# Interface edits in a nanobody designed against YlbF

The target is the cell fate regulator YlbF (YheA/YmcA/DUF963 family) from Bacillota.

Target sequence: MGYIHELAHKLAKALQASPENQTFQEARRRVKADSRAEKQLLALRSKQWELAALQAQGKTPDAEHLKALQELAAAVQANPVAREYVEAEAQLTQLWSEINRILAEALGLPVAAQGSGPGR

Starting nanobody, numbered sequentially: QVQLQESGGGLVQAGGSLRLSCAGSGRISSFDVMAWFRQAPGKEREFVSSINKSGDVTVYRDSVKGRFTIARDNAANAVYLQMNSLKPEDTAVYYCAAAYDYGLLDYWGQGTQVTVSS

Modelled complex:
Amino acid sequence: MGYIHELAHKLAKALQASPENQTFQEARRRVKADSRAEKQLLALRSKQWELAALQAQGKTPDAEHLKALQELAAAVQANPVAREYVEAEAQLTQLWSEINRILAEALGLPVAAQGSGPGR
Amino acid sequence: QVQLQESGGGLVQAGGSLRLSCAGSGRISSFDVMAWFRQAPGKEREFVSSINKSGDVTVYRDSVKGRFTIARDNAANAVYLQMNSLKPEDTAVYYCAAAYDYGLLDYWGQGTQVTVSS
Repeated sequence: MGYIHELAHKLAKALQASPENQTFQEARRRVKADSRAEKQLLALRSKQWELAALQAQGKTPDAEHLKALQELAAAVQANPVAREYVEAEAQLTQLWSEINRILAEALGLPVAAQGSGPGR
Repeated sequence: QVQLQESGGGLVQAGGSLRLSCAGSGRISSFDVMAWFRQAPGKEREFVSSINKSGDVTVYRDSVKGRFTIARDNAANAVYLQMNSLKPEDTAVYYCAAAYDYGLLDYWGQGTQVTVSS
């Protein structure tokens, strides 16, 4: 195993142990144990995936689609289990984005939008 | 690095049924979400159905509710889409997708063609 690969494994270990990842994994576990929160998250994400597909094809969501999205988001925000999941996901995504920025700047590469979230 | 592969597509008459399968090159049991999308020629790719890890929470687009059933069999390493009462409007390439959590769908299959003739 080469020097760069050894450092990559050390970074992976630190990420796994990070407070951001630990908070996210606990929130994920709580969602999976709470069918109401899980249903709310799945419904919200399913509507978001539908929206992303429309936007990738240059279409603008209509008012009915946006209203449905707002209602689903409000339901998630009103449920602490679902809300904490979304918040923890955002914090872990931010950490991942910061790491990718460091790596990209070191290589002179552009920092592309990281829409997929952290790798596992 | 899981790769997804759809199968079970084909040509069927209106009112008929098809069962699509999605198999992974690795364990799909780790995915919190699996989903089906479809894309008809000249149309946008659209959401069809999604299912959580345990298989007890499902979401369907309105136009397929009551006709399509998503199911997940982690022991068989597969996700299914049972499509009943098929209509010509269901003609599309069907894609399987997955995510490890309730974030972005990072894993997609190559698609399988479904053609419903009247």

All structures are computed, and every effect on binding is inferred from scoring these models, not measured.

## Round 1: T58S and A99D

T58S (CDR2) with A99D (CDR3) ranks lower than the starting design, the initial template. Binder position 58 only grazes target L42 with either side chain, and position 99 has no consistent target contact before or after. The contacts do not explain the loss.

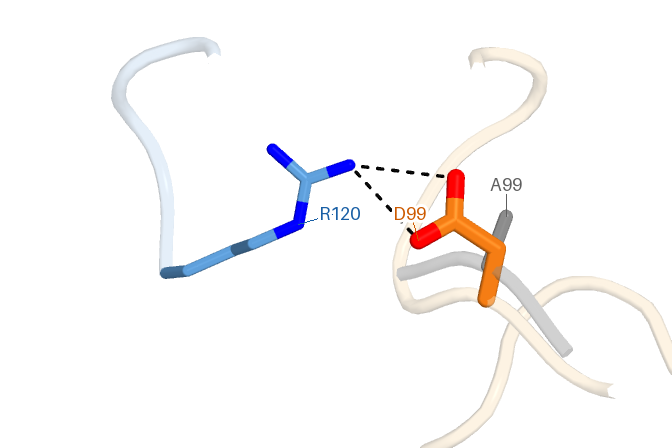
A99D near target R120, with the old side chain gray, the new one orange and target residues blue. Here and below, any dashes link polar atoms that lie close in one sampled model; a bond that most other predictions lack is treated as absent in the text.

## Round 2: S50W and G103V

S50W (CDR2) plus G103V (CDR3) comes out behind in the prediction. The tryptophan rests against target L42 and R45 but lacks the serine's hydrogen bond to target S46. The valine meets target E89 in place of the glycine's backbone bond to target W49, and binder Y102 loses target L41. The added bulk may not repay these losses.

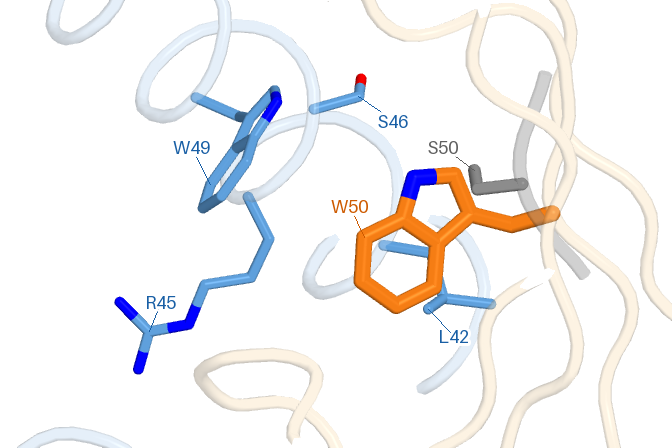
S50W with target L42, R45, S46 and W49.

## Round 3: T58R, D101L and D106E

Combining T58R with the CDR3 edits D101L and D106E is predicted to be deleterious. The arginine finds no lasting partner. Leucine removes a negative charge near target E89 and packs against target L41 and Y85 instead of F24. However, binder Y102 loses its hold on target E38, and E106 trades the salt bridge with target R120 for a backbone bond to target G119. Either loss could outweigh the charge relief.

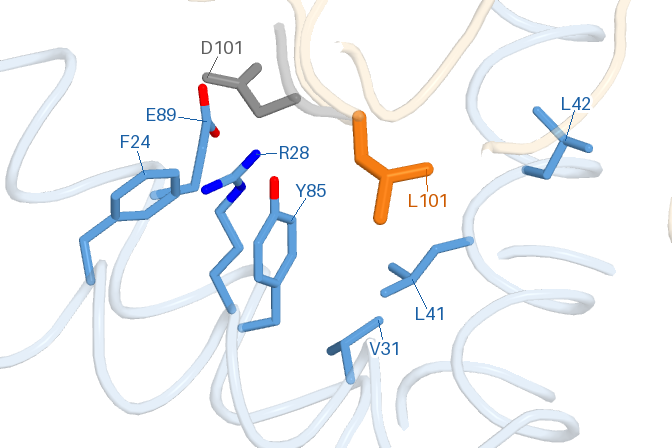
D101L with target F24, L41, Y85 and E89.

## Round 4: V57I and D101G

V57I (CDR2) together with D101G ranks higher and becomes the template. The larger isoleucine keeps target K39 and L42 and also reaches E38. Glycine only brushes target F24, R28 and Y85, but removes the like-charge pairing with target E89. Binder Y100 loses its backbone bond to target R28, and Y102 its packing against target L42. Fuller packing at 57 and reduced repulsion are both plausible causes of the gain.

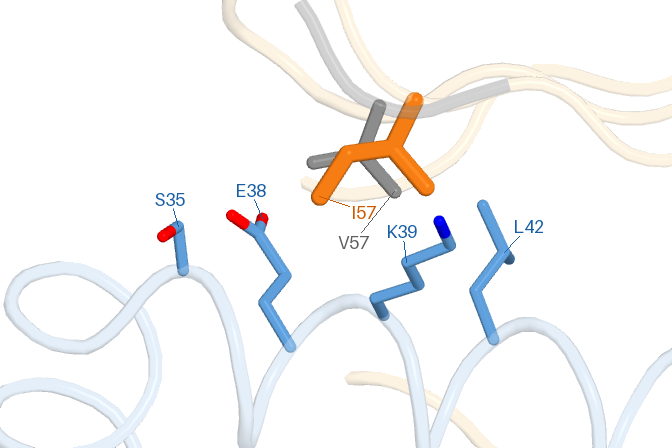
V57I with target S35, E38, K39 and L42.

## Round 5: I51L and G103A

I51L (CDR2) and G103A are predicted to destabilize the complex considerably. Position 51 remains marginal to target L42, and alanine keeps the backbone bond that G103 now makes to target E89. Neighboring binder Y102, however, exchanges packing against target V31 and E38 for L42 and R45. The loop may need glycine's conformational freedom to seat this tyrosine.

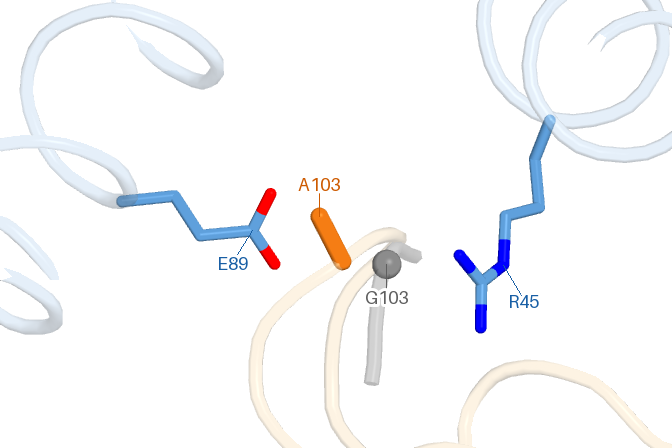
G103A with target R45 and E89.

## Round 6: I57L and Y102I

I57L with Y102I (CDR3) is inferior by the score. The template's tyrosine lies against target V31, E38, L41 and Y85, hydrogen-bonds to E38, and bonds through its backbone to target R45 and Y85. Isoleucine replaces all this with contact to target E89, while L57 loses target L42. The binder shifts position, suggesting that the tyrosine helps anchor it.

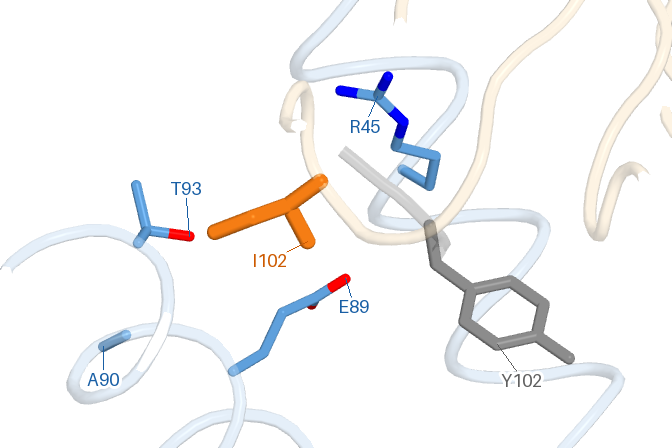
Y102I with target R45, E89, A90 and T93, the old binder superposed on the new pose.

## Round 7: D32K and Y102L

D32K (CDR1) paired with Y102L ranks far lower. No reliable binding mode emerges, so new contacts cannot be read. Lysine puts a positive charge where aspartate formed salt bridges with target R28 and K32, and leucine lacks the tyrosine's ring and hydroxyl. Either could be responsible.

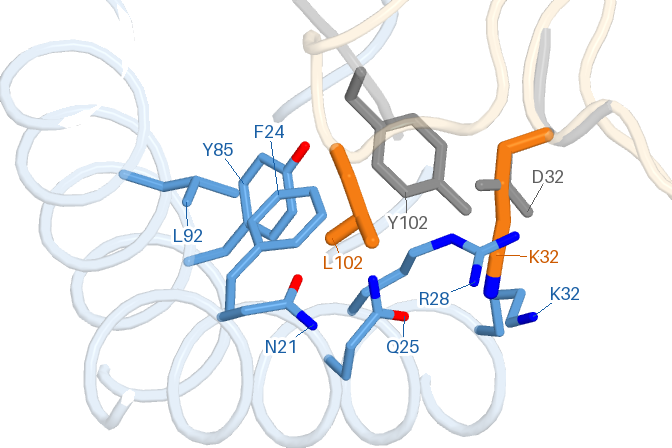
Y102L and D32K with target F24, R28, K32 and Y85, the variant superposed on the template's pose.

## Round 8: I57L, Y102F and L104I

The prediction puts I57L, Y102F and L104I (CDR3) behind the template. Phenylalanine preserves the tyrosine's packing and backbone bonds and adds target L42, but cannot hydrogen-bond to target E38. L57 again loses target L42, and position 104 makes only glancing contacts before and after. The missing hydroxyl is a likely contributor.

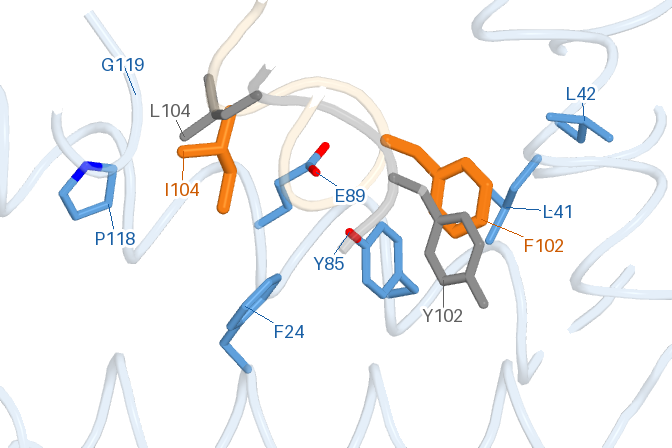
Y102F and L104I with target L41, L42, Y85, E89 and P118.

## Round 9: S50Y and Y102M

S50Y with Y102M is predicted to be strongly deleterious. The model cannot place the binder with confidence. A large ring replaces the serine bonded to target S46, and a flexible chain replaces the tyrosine bonded to target E38, so crowding and lost anchoring are both possible.

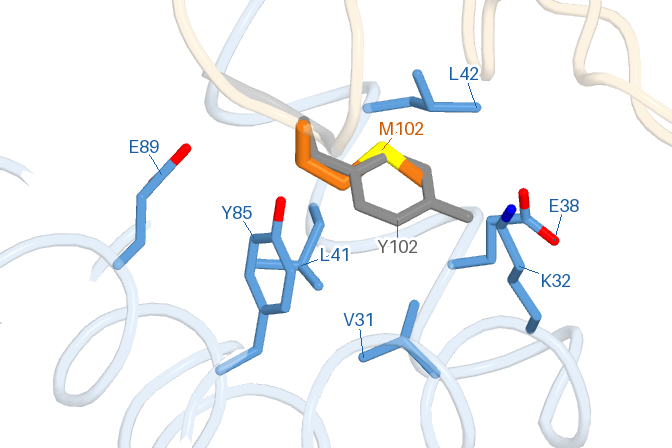
Y102M with target V31, E38, L41, L42 and Y85.

## Round 10: V59S, Y102W and G103Y

V59S (CDR2), Y102W and G103Y together come out far behind in the prediction. Serine retains little of the valine's packing against target L42 and S46. Tryptophan covers much of the tyrosine's site but loses target V31 and the hydrogen bond to E38. Y103 adds packing against target R45 and E89, which apparently does not compensate.

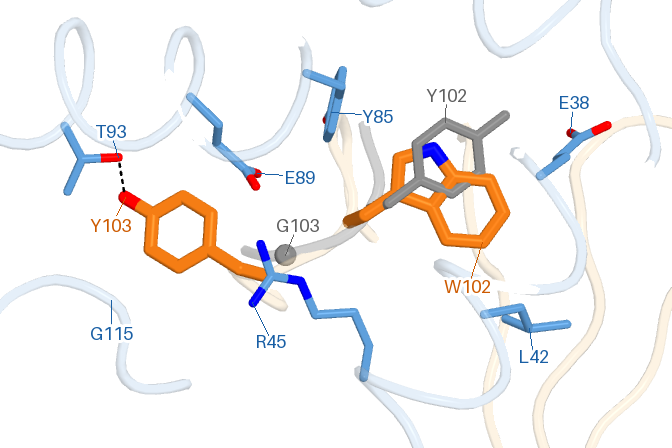
Y102W and G103Y with target E38, L42, R45, Y85 and E89.

## Round 11: D32Y and Y102D

By the score, D32Y plus Y102D is far inferior. Y32 forfeits the salt bridges to target R28 and K32, merely skimming R28. D102 keeps contact with target R45 and Y85 but gives up V31, E38 and L41, and brings a negative charge near target E89. The binder moves and gains framework contacts, which seem a poor substitute.

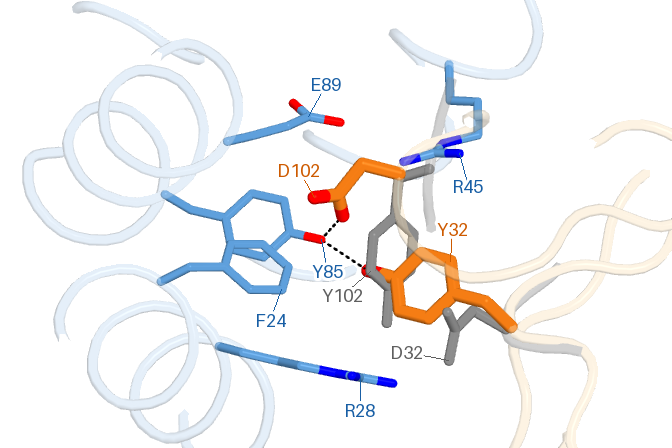
Y102D and D32Y with target R28, R45, Y85 and E89, the old binder superposed on the new pose.

## Round 12: V33T, N52D and L105Y

V33T (CDR1), N52D (CDR2) and L105Y (CDR3) rank much lower than the template. The binder's placement becomes uncertain. Its N52 had hydrogen-bonded to target E38, which would probably repel an aspartate. The other edits introduce hydroxyls where V33 and L105 packed against target W49, and their share of the loss is unknown.

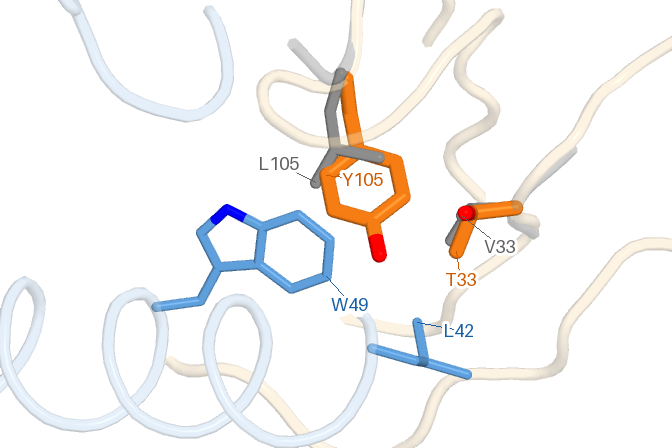
L105Y and V33T with target L42 and W49, the variant superposed on the template's pose.

## Round 13: V33E, Y100F and L105F

V33E, Y100F (CDR3) and L105F are predicted to stabilize the complex, and this variant becomes the template. F100 packs against target R28, which the tyrosine only grazed. F105 keeps the leucine's contact with target W49, now ring against ring. E33 retains target L42 but loses W49.

Elsewhere, binder Y102 regains target L42 and binder L104 settles against target E89, while binder F47, S50 and G103 lose their links to target E50, S46 and E89, respectively. Improved aromatic packing may explain the gain, but no edit is tested alone.

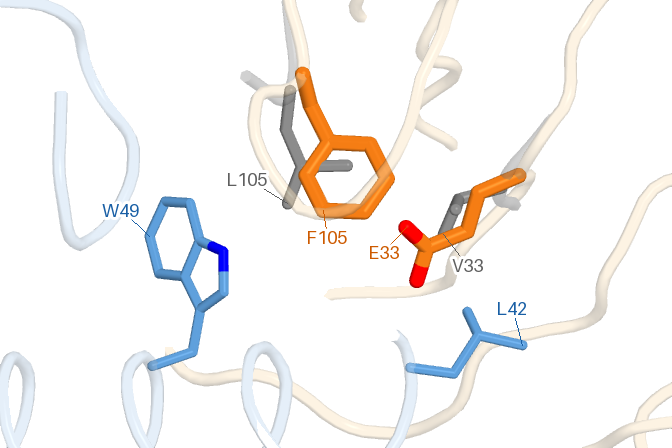
L105F and V33E with target L42 and W49.

## Round 14: E33V, Y102F and L104I

The reversion E33V, combined with Y102F and L104I, ranks lower. Valine recovers target W49, and the links lost by binder F47, S50 and G103 return. However, F102 lacks the hydrogen bond to target E38, I104 keeps target G117 but not E89 or R120, and binder F100 leaves target R28. As in round 8, the ring alone may be insufficient at 102, though L104I accompanies it both times.

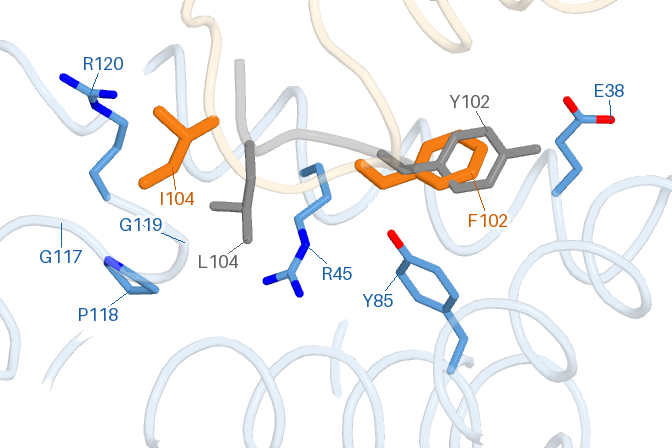
Y102F and L104I with target E38, R45, Y85, G117 and R120.

## Round 15: E33W and S50E

E33W with S50E is predicted to be highly destabilizing. No dependable pose results. Both template residues sit beside target L42, E33 packing against it and S50 just reaching it. A bulky ring and a longer, charged side chain may overcrowd this hydrophobic spot.

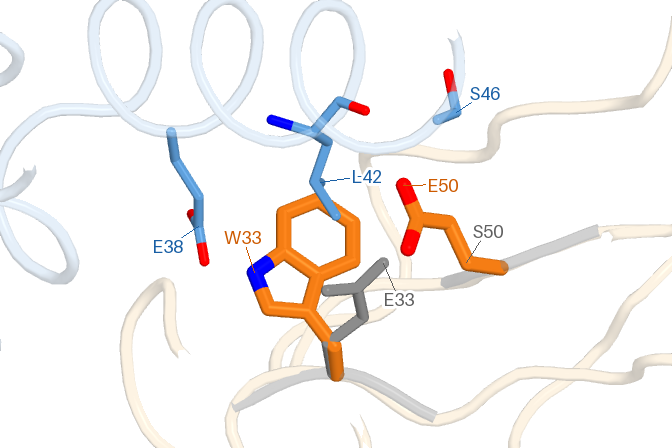
E33W and S50E with target E38, L42 and S46, the variant superposed on the template's pose.

## Round 16: G101R, Y102L and D106A

G101R, Y102L and D106A fall well behind in the prediction. The complex has no well-defined arrangement. The edits remove both the tyrosine bonded to target E38 and the salt bridge to target R120, and put a long cation where glycine lay near target R28. Their effects cannot be separated.

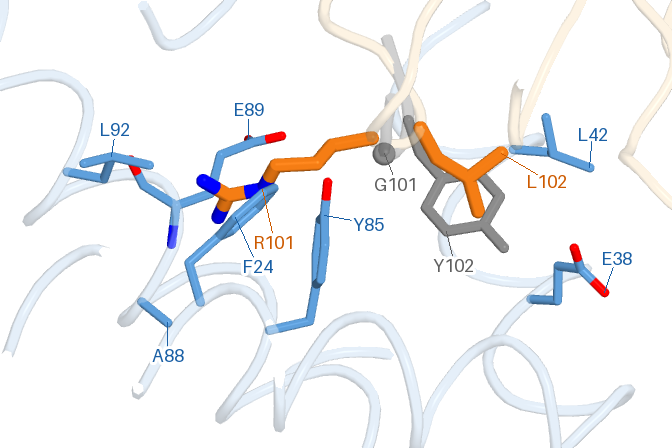
Y102L and G101R with target F24, E38, L42, Y85 and E89, the variant superposed on the template's pose.

## Round 17: D32Q and F100D

D32Q with F100D is markedly inferior by the score. Neutral glutamine loses the salt bridges to target R28 and K32, leaving only faint contact. D100 replaces the ring's packing against target R28 with a backbone bond, and the pose shifts. An acid at 100 does not appear to substitute for one at 32.

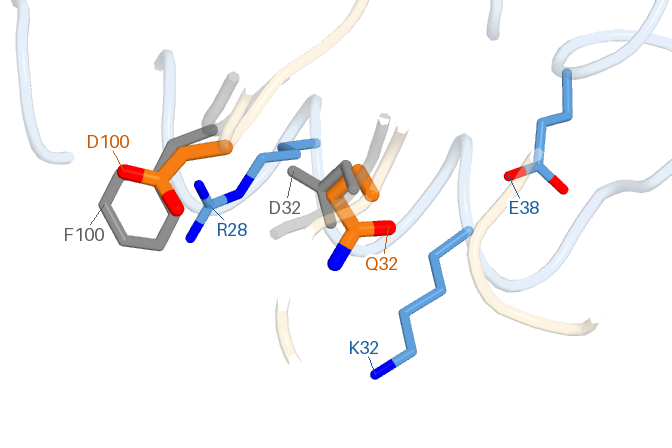
D32Q and F100D with target R28, K32 and E38.

## The resulting design

The round 13 variant is the best overall, carrying V33E, V57I, Y100F, D101G and L105F. It ranks far higher than the starting design, and its interface is predicted with moderate confidence.

Final sequence: QVQLQESGGGLVQAGGSLRLSCAGSGRISSFDEMAWFRQAPGKEREFVSSINKSGDITVYRDSVKGRFTIARDNAANAVYLQMNSLKPEDTAVYYCAAAFGYGLFDYWGQGTQVTVSS

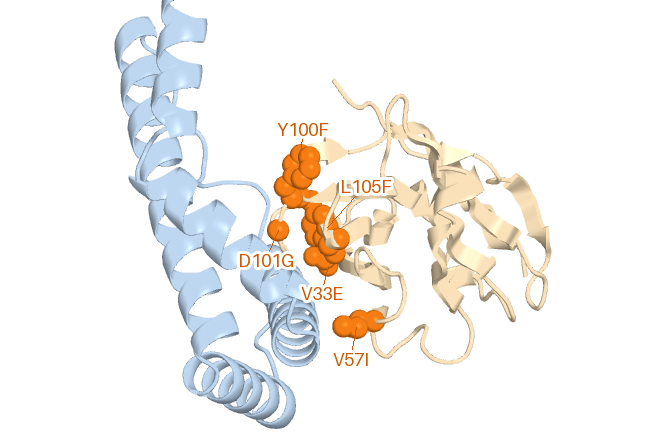
The final complex, with the target pale blue, the binder pale orange and side chains that differ from the start as orange spheres.

## What the predictions favor against YlbF

Because edits always come in groups, these preferences are inferences. The predictions favor tyrosine at binder position 102, with its ring among target V31, L41, L42 and Y85 and its hydroxyl available to E38. Every variant replacing it ranks lower. Glycines on either side suit the loop, and neutral N52 supplies a further hydrogen bond to target E38.

Acidic binder residues are favored at 32, facing target R28 and K32, and at 106, facing target R120. Nonpolar packing comes from binder I57 and V59 at target L42, F37 and F105 at target W49, F100 at target R28, and L104 near target E89. Binder E33 is compatible with the best design, though its own benefit is unproven.

The predictions argue against enlarging binder positions 50 or 103, removing the charge at 32, or placing acids at 52, 101 or 102, close to target E38 or E89.